# Fitting an antibody Fv to a KTSC domain-containing protein

A surface that mixes charged loops with nonpolar strand residues poses two chemical problems at once. Its polar groups need partners to replace the water they lose on binding, while its hydrocarbon needs cover without crowding. The target here was such a surface, on a KTSC domain-containing protein from a Verrucomicrobiota bacterium. All structures and binding outcomes described here were computed, not measured.

Target sequence: MNMYAHPVKLAAVDAEMFESVGYVDGSRSLFIKFRNAPALCFEKVPRFRYQGLLAAPRKDAYYKTFIKDQFIAKAVEFPAAG

Starting Fv: VH: EVQLQQSGPELVQPGASVKISCKTSGYDFTSHYMHWVKQSHGKSLEWIGGIYPGDGDTSYKQSFKDKATLTVDKSSSTAYMELNSLTSEDSAVYYCATWNTTYWGQGTLVTVSA VL: DILLTQSPAILSVSPGERVSFSCRASQSIGFNLHWFQQRINGSPRLLIEYVAIRESGIPSRFSGSGSGTDFTLTINSVESEDIADYYCQQRDETSMTFGSGTKLEIK

This is the structural model for those sequences.
């Protein structure tokens, strides 16, 4: 049984590798939409890492240092609005 | 930075066993699967199995279930693979790799000579 | 079991040419397809993950595309340092599969 997926709001960001990010507190999920590539969902991400990514002056470097190799990722397809 | 350092090359006789080590640093070893990969004769890469160091849970490719045994030592952040009952078909380079396969060990050459 | 079929086995091209590597999965794997380079005597090197996300330090001449069962790695303008074997991979947390590989030769 699947719970209803909450809409994930993605905020546009100024980065070379990715174009937008989003966070869902309930599931501790960090979503990153990469440029010309699928979105990834990173699991079990503390909120302060999402906040740090948003605040970082060099977001690609922050991602590489604190996200990419620290959390499990899965490719995601966002459901169509029903 | 993340590093995986493997033990050195092994020359062994048929029927023997060998145990290869992969010492890790730069990430939380206990929270992610470690994988092992075989490469024979400059051929394609073949996954052997993986181990979750946190609880020792293992997953093996069917063909390696009776050949390889994966273990870890959490206190030294080191993964091990033991290959038993060696034959010439086991001669290969063996790699360890992180869960996301971004980082690989340098490889360990195992040569089984008659 | 998921099988990955790479074709052709060997690509022989001149420097500066555009080349494409094909990988086909025996069943849909969504976007869980990754590409590796392996130079002679080297360890595998992750180039692209999740179809199109280049690893840090990988030149922009490398790109990937596809979804489901059909995937392509492309080098826009081949350079001599690109001589290597190229593998596709699918993985989840507990297992993975590699393709048979394509050798790139420069002539």
């Amino acid at each position: 049984m699947n719970m209803y997926a909450h809409p994930v709001k993605l905020a546009a960001v100024d980065a070379e590798m990715f174009e937008s990010v989003g966070y869902v507190d309930g599931s501790r999920s960090l979503f990153i939409k990469f440029r010309n590539a699928p979105a990834l969902c990173f699991e079990k991400v503390p909120r302060f890492r999402y906040q740090g990514l948003l605040a970082a002056p060099r977001k690609d470097a922050y991602y590489k240092t604190f996200i990419k190799d620290q959390f499990i990722a899965k490719a995601v397809e966002f459901p169509a609005a029903g | 930075e993340v590093q995986l350092q493997q033990s050195g090359p092994e020359l062994v006789q048929p029927g023997a066993s060998v145990k290869i080590s992969c010492k890790t640093s730069g990430y939380d070893f206990t929270s992610h699967y470690m994988h092992w990969v075989k490469q024979s004769h400059g051929k394609s890469l073949e996954w052997i199995g993986g181990i979750y160091p946190g609880d020792g849970d293992t997953s093996y490719k069917q063909s390696f279930k009776d050949k390889a045994t994966l273990t870890v030592d959490k206190s030294s952040s080191t993964a091990y693979m033991e290959l038993n009952s060696l034959t010439s078909e086991d001669s290969a380079v063996y790699y360890c790799a992180t869960w996301n396969t971004t980082y690989w060990g340098q490889g360990t050459l195992v040569t089984v000579s008659a | 079991d998921i099988l990955l079929t790479q074709s052709p086995a060997i690509l022989s091209v001149s420097p500066g040419e555009r080349v494409s590597f094909s990988c086909r999965a025996s069943q849909s794997i969504g976007f869980n397809l990754h590409w590796f380079q392996q130079r002679i005597n080297g360890s595998p090197r992750l180039l692209i993950e999740y179809v199109a996300i280049r690893e840090s330090g990988i030149p922009s001449r490398f790109s990937g595309s596809g979804s489901g069962t059909d995937f392509t790695l492309t080098i826009n303008s081949v350079e001599s340092e690109d001589i290597a074997d190229y593998y596709c991979q699918q993985r989840d947390e507990t297992s993975m599969t590699f393709g048979s590989g394509t050798k790139l030769e420069i002539k």

Numbering runs sequentially along each chain, and antibody residues are labelled heavy or light. In the starting model, heavy CDR-H3 met target K68 and D69, while light CDR-L2 lay across target F34, A37, L40 and A75. This design was the first lead.

## 1. Light I53->M

Predicted binding fell after light I53->M. The CDR-L2 isoleucine had rested against target F34, A37 and L40, whereas the methionine candidate had no reliable pose. A compact, branched side chain may suit this nonpolar patch better than a long, flexible one.

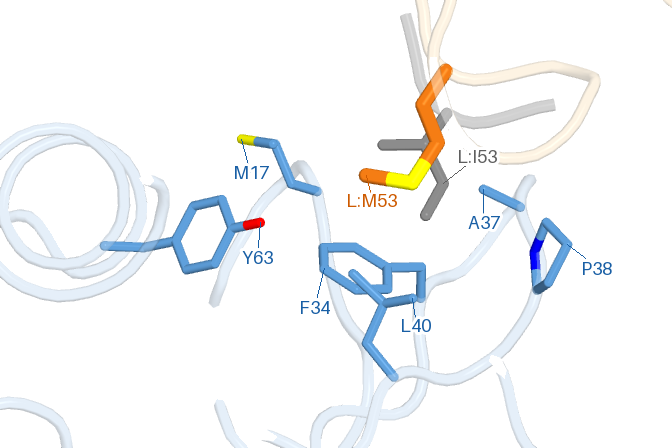
Light I53->M near target F34, A37 and L40, with the old side chain gray, the new one orange and target residues blue. Only one of the repeated predictions is pictured each time, with dashes for its possible hydrogen bonds; the discussion ignores those that don't recur across predictions.

## 2. Heavy T102->E

As a variant of the current lead, heavy T102->E was a far weaker predicted binder. The CDR-H3 threonine had hydrogen-bonded to target K68, and no dependable pose emerged with glutamate. An acid might pair with lysine, but neighbouring target D69 could have repelled it.

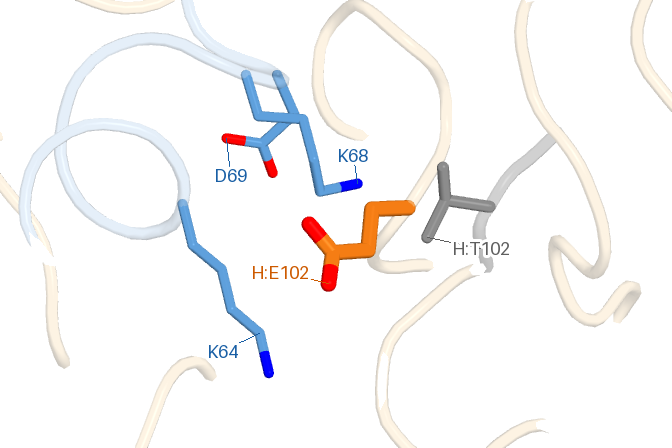
Heavy T102->E with target K64, K68 and D69.

## 3. Light F31->S + Y50->R

For light F31->S + Y50->R, computed affinity was much lower than the lead's. Light F31 had touched target P38 and E77, while light Y50 had covered target L40 and A75 and hydrogen-bonded to the target A73 backbone. The candidate could not be placed reliably. Lost packing or a charge beside nonpolar residues could explain this, but the replacements were not separated.

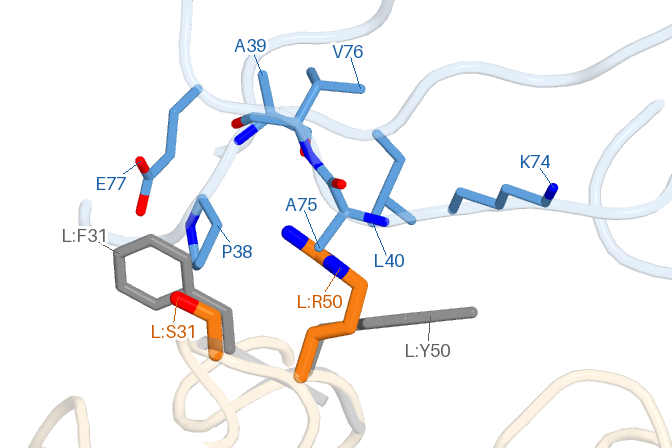
Light F31->S + Y50->R, laid onto the earlier design's pose, with target P38, L40, A75 and E77.

## 4. Light E93->T

Carrying light E93->T, the Fv was probably a weaker binder than the current lead in the model. The CDR-L3 glutamate had only grazed target I72, and the candidate's pose was uncertain. So slight a contact did not explain the loss.

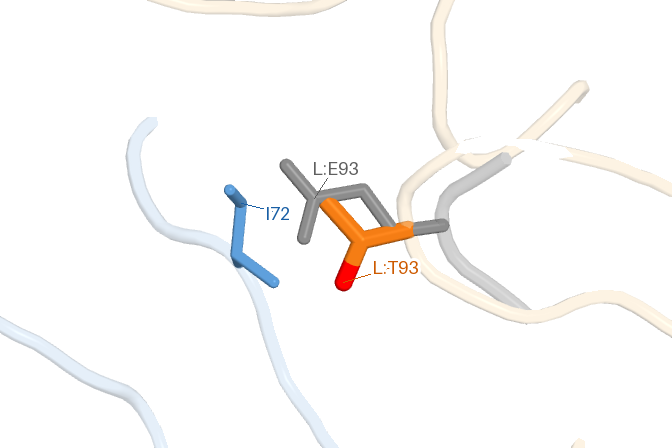
Light E93->T beside target I72.

## 5. Light Y50->Q + R54->I

With light Y50->Q + R54->I, affinity was expected to drop sharply. Light Y50 had met target L40, A73 and A75, whereas light R54 had merely brushed target M17. No trustworthy pose remained. Polar glutamine may have suited the nonpolar surface poorly, though the arginine's removal could also have mattered.

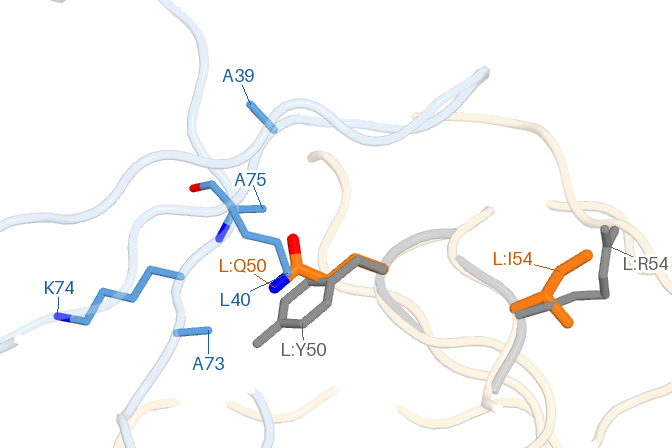
Light Y50->Q + R54->I, laid onto the earlier design's pose, with target L40, A73, K74 and A75.

## 6. Light F31->Y

All told, the light F31->Y candidate was predicted to bind about as well as the lead. The CDR-L1 ring kept its contact with target P38 but lost that with target E77. The added hydroxyl brought no evident benefit, and phenylalanine stayed.

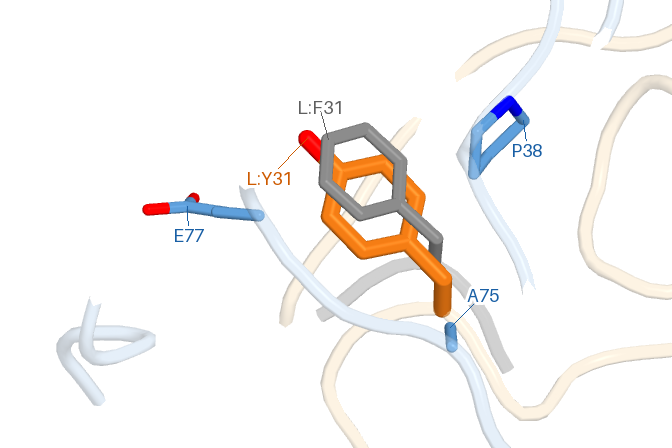
Light F31->Y with target P38, A75 and E77.

## 7. Heavy W99->T + light Y50->F

Modelled binding improved after heavy W99->T + light Y50->F. Tryptophan had simply leaned on target D69; the smaller threonine hydrogen-bonded to that residue's backbone and touched both target D69 and I72. Light F50 lacked the tyrosine's hydrogen bond but lay against target L40, A73, K74 and A75.

Heavy S31 gained a hydrogen bond to target Q70, and heavy H32 reached target D69. Meanwhile heavy N100 and Y103 lost their hydrogen bonds to target D69, and light F31 left target E77. Less bulk may have let the heavy loops reseat, but neither replacement could be credited alone. Both entered the new lead.

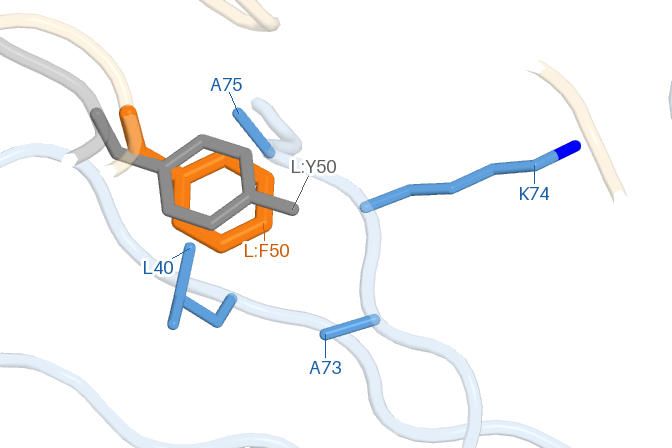
Light Y50->F with target L40, A73, K74 and A75.

## 8. Light F31->Y

As a variant of this new lead, light F31->Y was an about equally effective binder by prediction. Either ring sat against target P38, suggesting that the flat face mattered more than its tip. Phenylalanine was again retained.

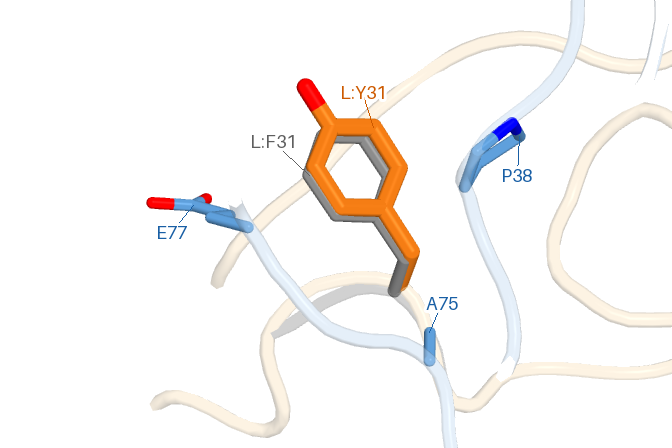
Light F31->Y beside target P38, A75 and E77.

## 9. Light F50->A

For light F50->A, computed affinity was higher than the lead's. The ring had spanned target L40, A73, K74 and A75, whereas alanine only skimmed target P38, L40 and A75. Heavy Y103 now touched target D69, and light F31 regained target E77. Heavy S31 and H32 lost some packing, and heavy T102 lost its hydrogen bond to target K68.

These exchanges did not clearly explain the gain; perhaps the ring had crowded the interface. Alanine was carried forward.

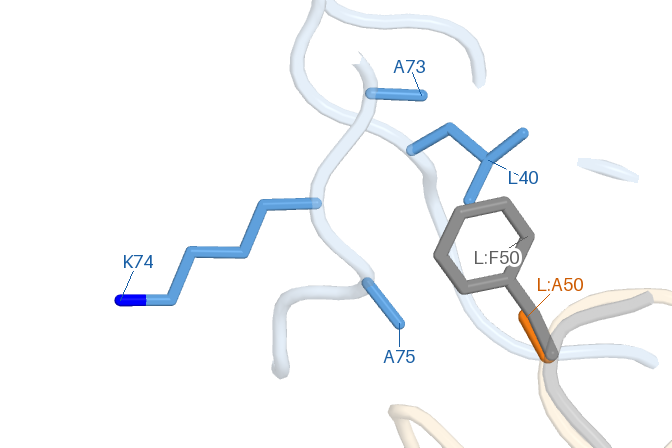
Light F50->A with target L40, A73, K74 and A75.

## 10. Heavy T98->A

Carrying heavy T98->A, the Fv was predicted to be a far weaker binder. In the current lead, this CDR-H3 threonine hydrogen-bonded to target D69. Alanine has no hydroxyl to offer a carboxylate, which plausibly explains why no settled pose was found.

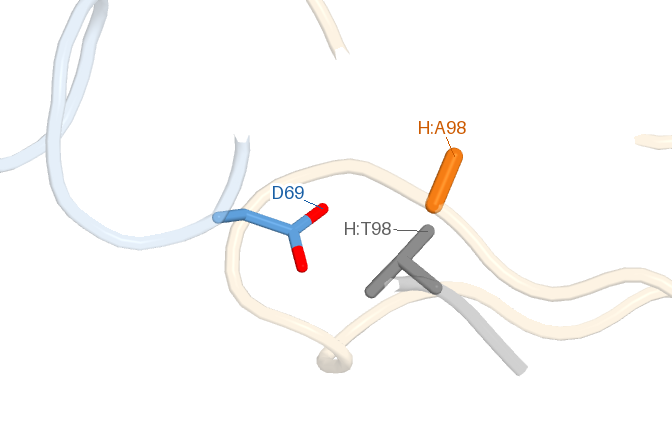
Heavy T98->A beside target D69.

## 11. Light N32->L

With light N32->L, affinity was expected to decrease greatly. The CDR-L1 asparagine had touched target A75 and hydrogen-bonded to its backbone. Leucine, similar in size but nonpolar, gave no reliable pose, possibly because it left that backbone without a partner.

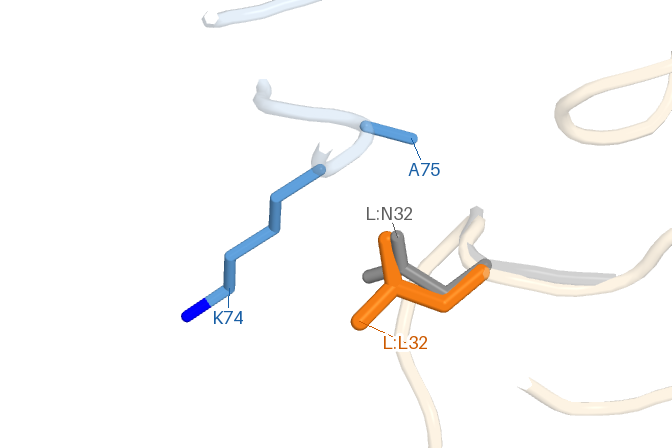
Light N32->L, laid onto the earlier design's pose, with target K74 and A75.

## 12. Heavy H32->S

All told, the heavy H32->S candidate bound more strongly in the prediction. The CDR-H1 histidine had touched and hydrogen-bonded to target Q70; serine kept only the touch. However, heavy D28 and S31 gained backbone-mediated hydrogen bonds to target Q70, and heavy T102 recovered its bond to target K68. The smaller side chain probably made room for the glutamine against the loop. This became the current lead.

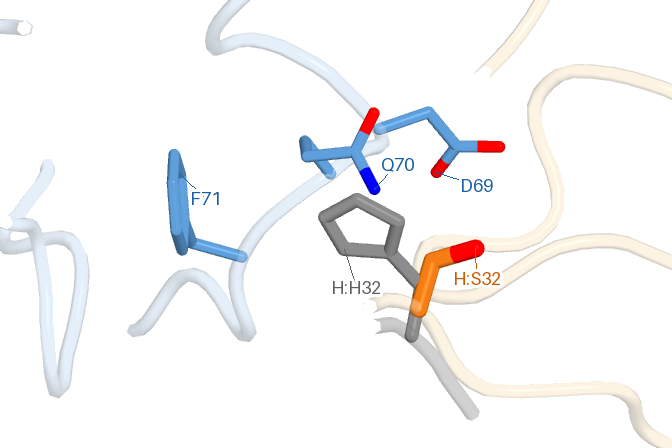
Heavy H32->S with target D69, Q70 and F71.

## 13. Light A50->F

Predicted binding was reduced after light A50->F. The restored ring again covered target L40, A73, K74 and A75, which alanine had hardly engaged. Heavy T99 reached target F71 and light I53 reached target A37, but light F31 lost target E77 and light A52 lost target A37. The bulk apparently shifted its neighbours, and the added contact did not compensate.

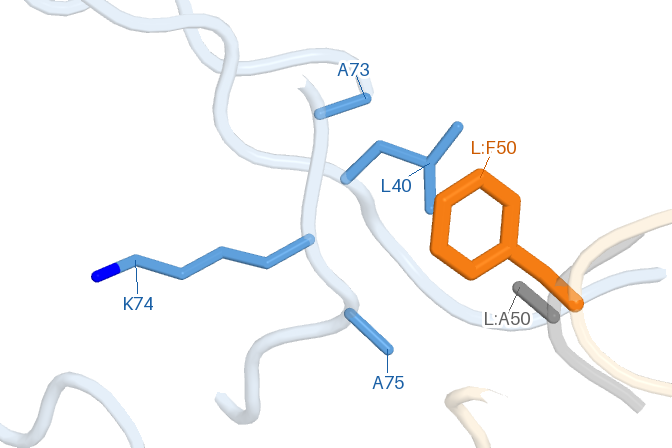
Light A50->F with target L40, A73, K74 and A75.

## 14. Heavy D55->N + light A50->F

As a variant of the current lead, heavy D55->N + light A50->F was a weaker modelled binder. Heavy position 55, in CDR-H2, made no lasting target contact as either residue. Light F50 made the same contacts as in candidate 13, yet light F31 and A52 kept theirs, so displacing those neighbours could not fully explain the ring's apparent cost.

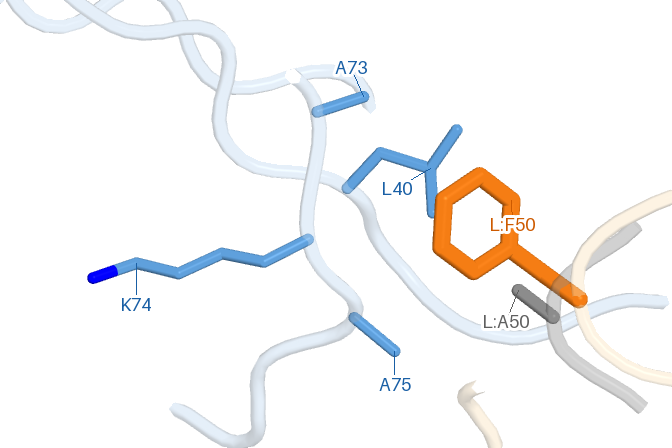
Light A50->F beside target L40, A73, K74 and A75.

## 15. Light N32->Y

For light N32->Y, computed affinity was far below the lead's. The asparagine's hold on target A75 and its backbone gave way to an uncertain pose. Tyrosine can hydrogen-bond, but its hydroxyl lies much farther out. Together with the leucine result, this suggested a need for a short polar side chain.

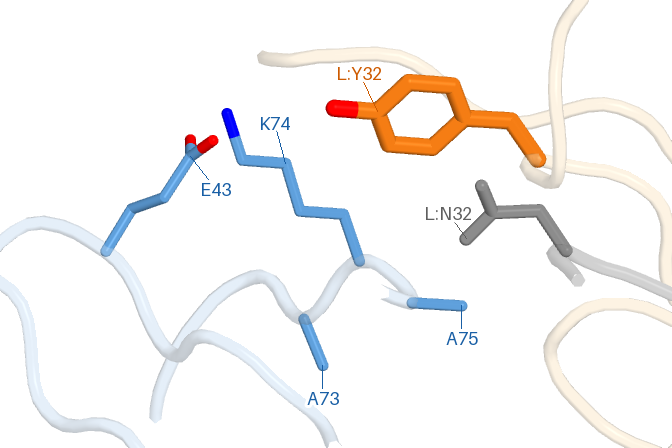
Light N32->Y with target E43, A73, K74 and A75.

## 16. Light A52->L

Carrying light A52->L, the Fv was probably little different from the lead in predicted binding. The CDR-L2 alanine had touched target A37, and leucine extended this to target P38. There seemed to be room but no reward for filling it, so alanine stayed.

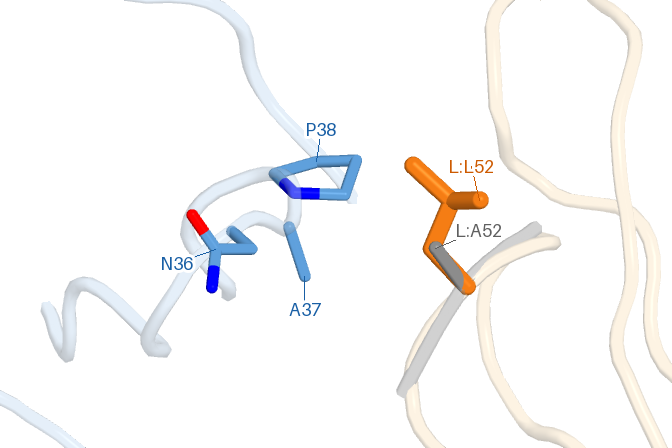
Light A52->L with target N36, A37 and P38.

## 17. Heavy S31->P

With heavy S31->P, affinity was expected to stay about level. Proline scarcely met target Q70, and the backbone-mediated hydrogen bonds from heavy positions 28 and 31 disappeared. Heavy S32 switched from touching that glutamine to hydrogen-bonding with it, perhaps compensating. The lead was unchanged.

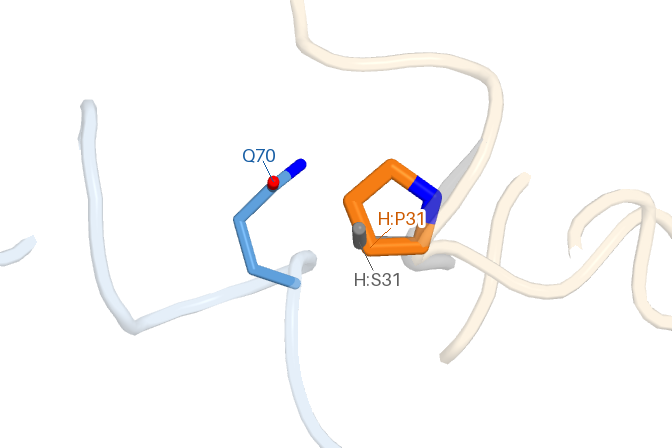
Heavy S31->P beside target Q70.

## 18. Heavy Y33->W + light A50->F

All told, the heavy Y33->W + light A50->F candidate was predicted to bind more weakly. Either CDR-H1 ring rested on target I72, while light F50 brought the same contact gains and losses as in candidate 13. The phenylalanine could account for the decline, leaving tryptophan's own effect unresolved.

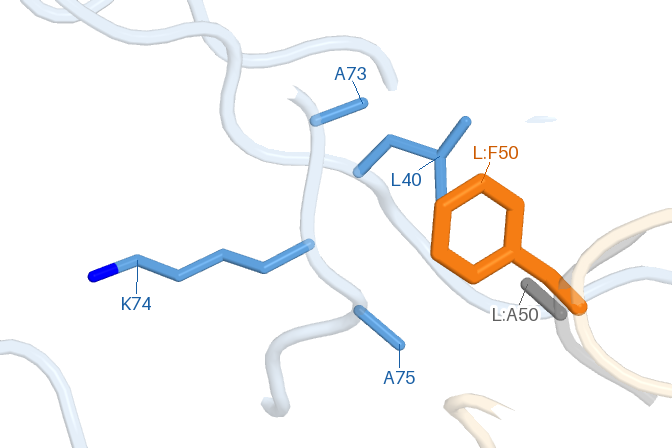
Light A50->F against target L40, A73, K74 and A75.

## What the target asked of a binder

The best design was candidate 12, which differed from the start by heavy H32->S + W99->T + light Y50->A. Its predicted binding was far better, and its interface was modelled with confidence.

Final Fv: VH: EVQLQQSGPELVQPGASVKISCKTSGYDFTSSYMHWVKQSHGKSLEWIGGIYPGDGDTSYKQSFKDKATLTVDKSSSTAYMELNSLTSEDSAVYYCATTNTTYWGQGTLVTVSA VL: DILLTQSPAILSVSPGERVSFSCRASQSIGFNLHWFQQRINGSPRLLIEAVAIRESGIPSRFSGSGSGTDFTLTINSVESEDIADYYCQQRDETSMTFGSGTKLEIK

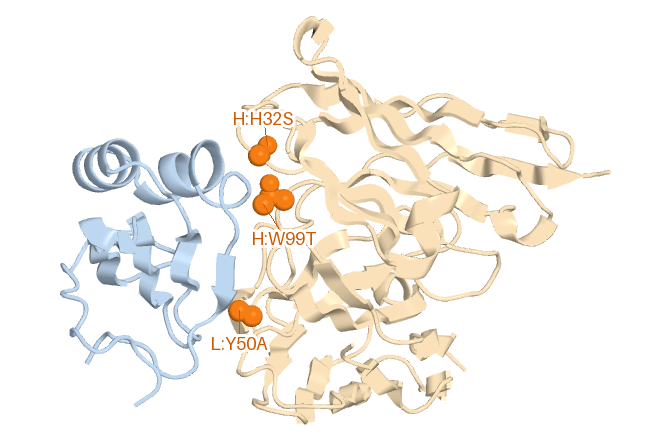
The final complex, with the target pale blue, the binder pale orange and side chains that differ from the start as orange spheres.

The predictions favored small polar side chains around the target's K68 to I72 loop. Heavy T98 and T99 engaged target D69, heavy T102 bonded to target K68, and heavy N100 reached the backbone of target K68, F71 and A73. A small heavy S32 accompanied hydrogen bonding between CDR-H1 and target Q70, while the ring of heavy Y33 covered target I72.

On the light chain, they favored N32 against the target A75 backbone, branched I53 on target F34 and L40, and alanine over phenylalanine at position 50. Either tested ring at light position 31 served target P38. Light E49 and E55 formed salt bridges with target K68 and light S56 bonded to target K64, though these positions were never varied.

The models argued against an acid at heavy 102, loss of the heavy 98 hydroxyl, and leucine or tyrosine at light 32. Arginine and glutamine at light 50 fared badly, but were tested only in pairs. Light E93 ended near the like-charged target E43, yet replacing it in the starting design had weakened predicted binding. Overall, the predictions favored well-placed hydrogen bonds and modest side chains over added bulk.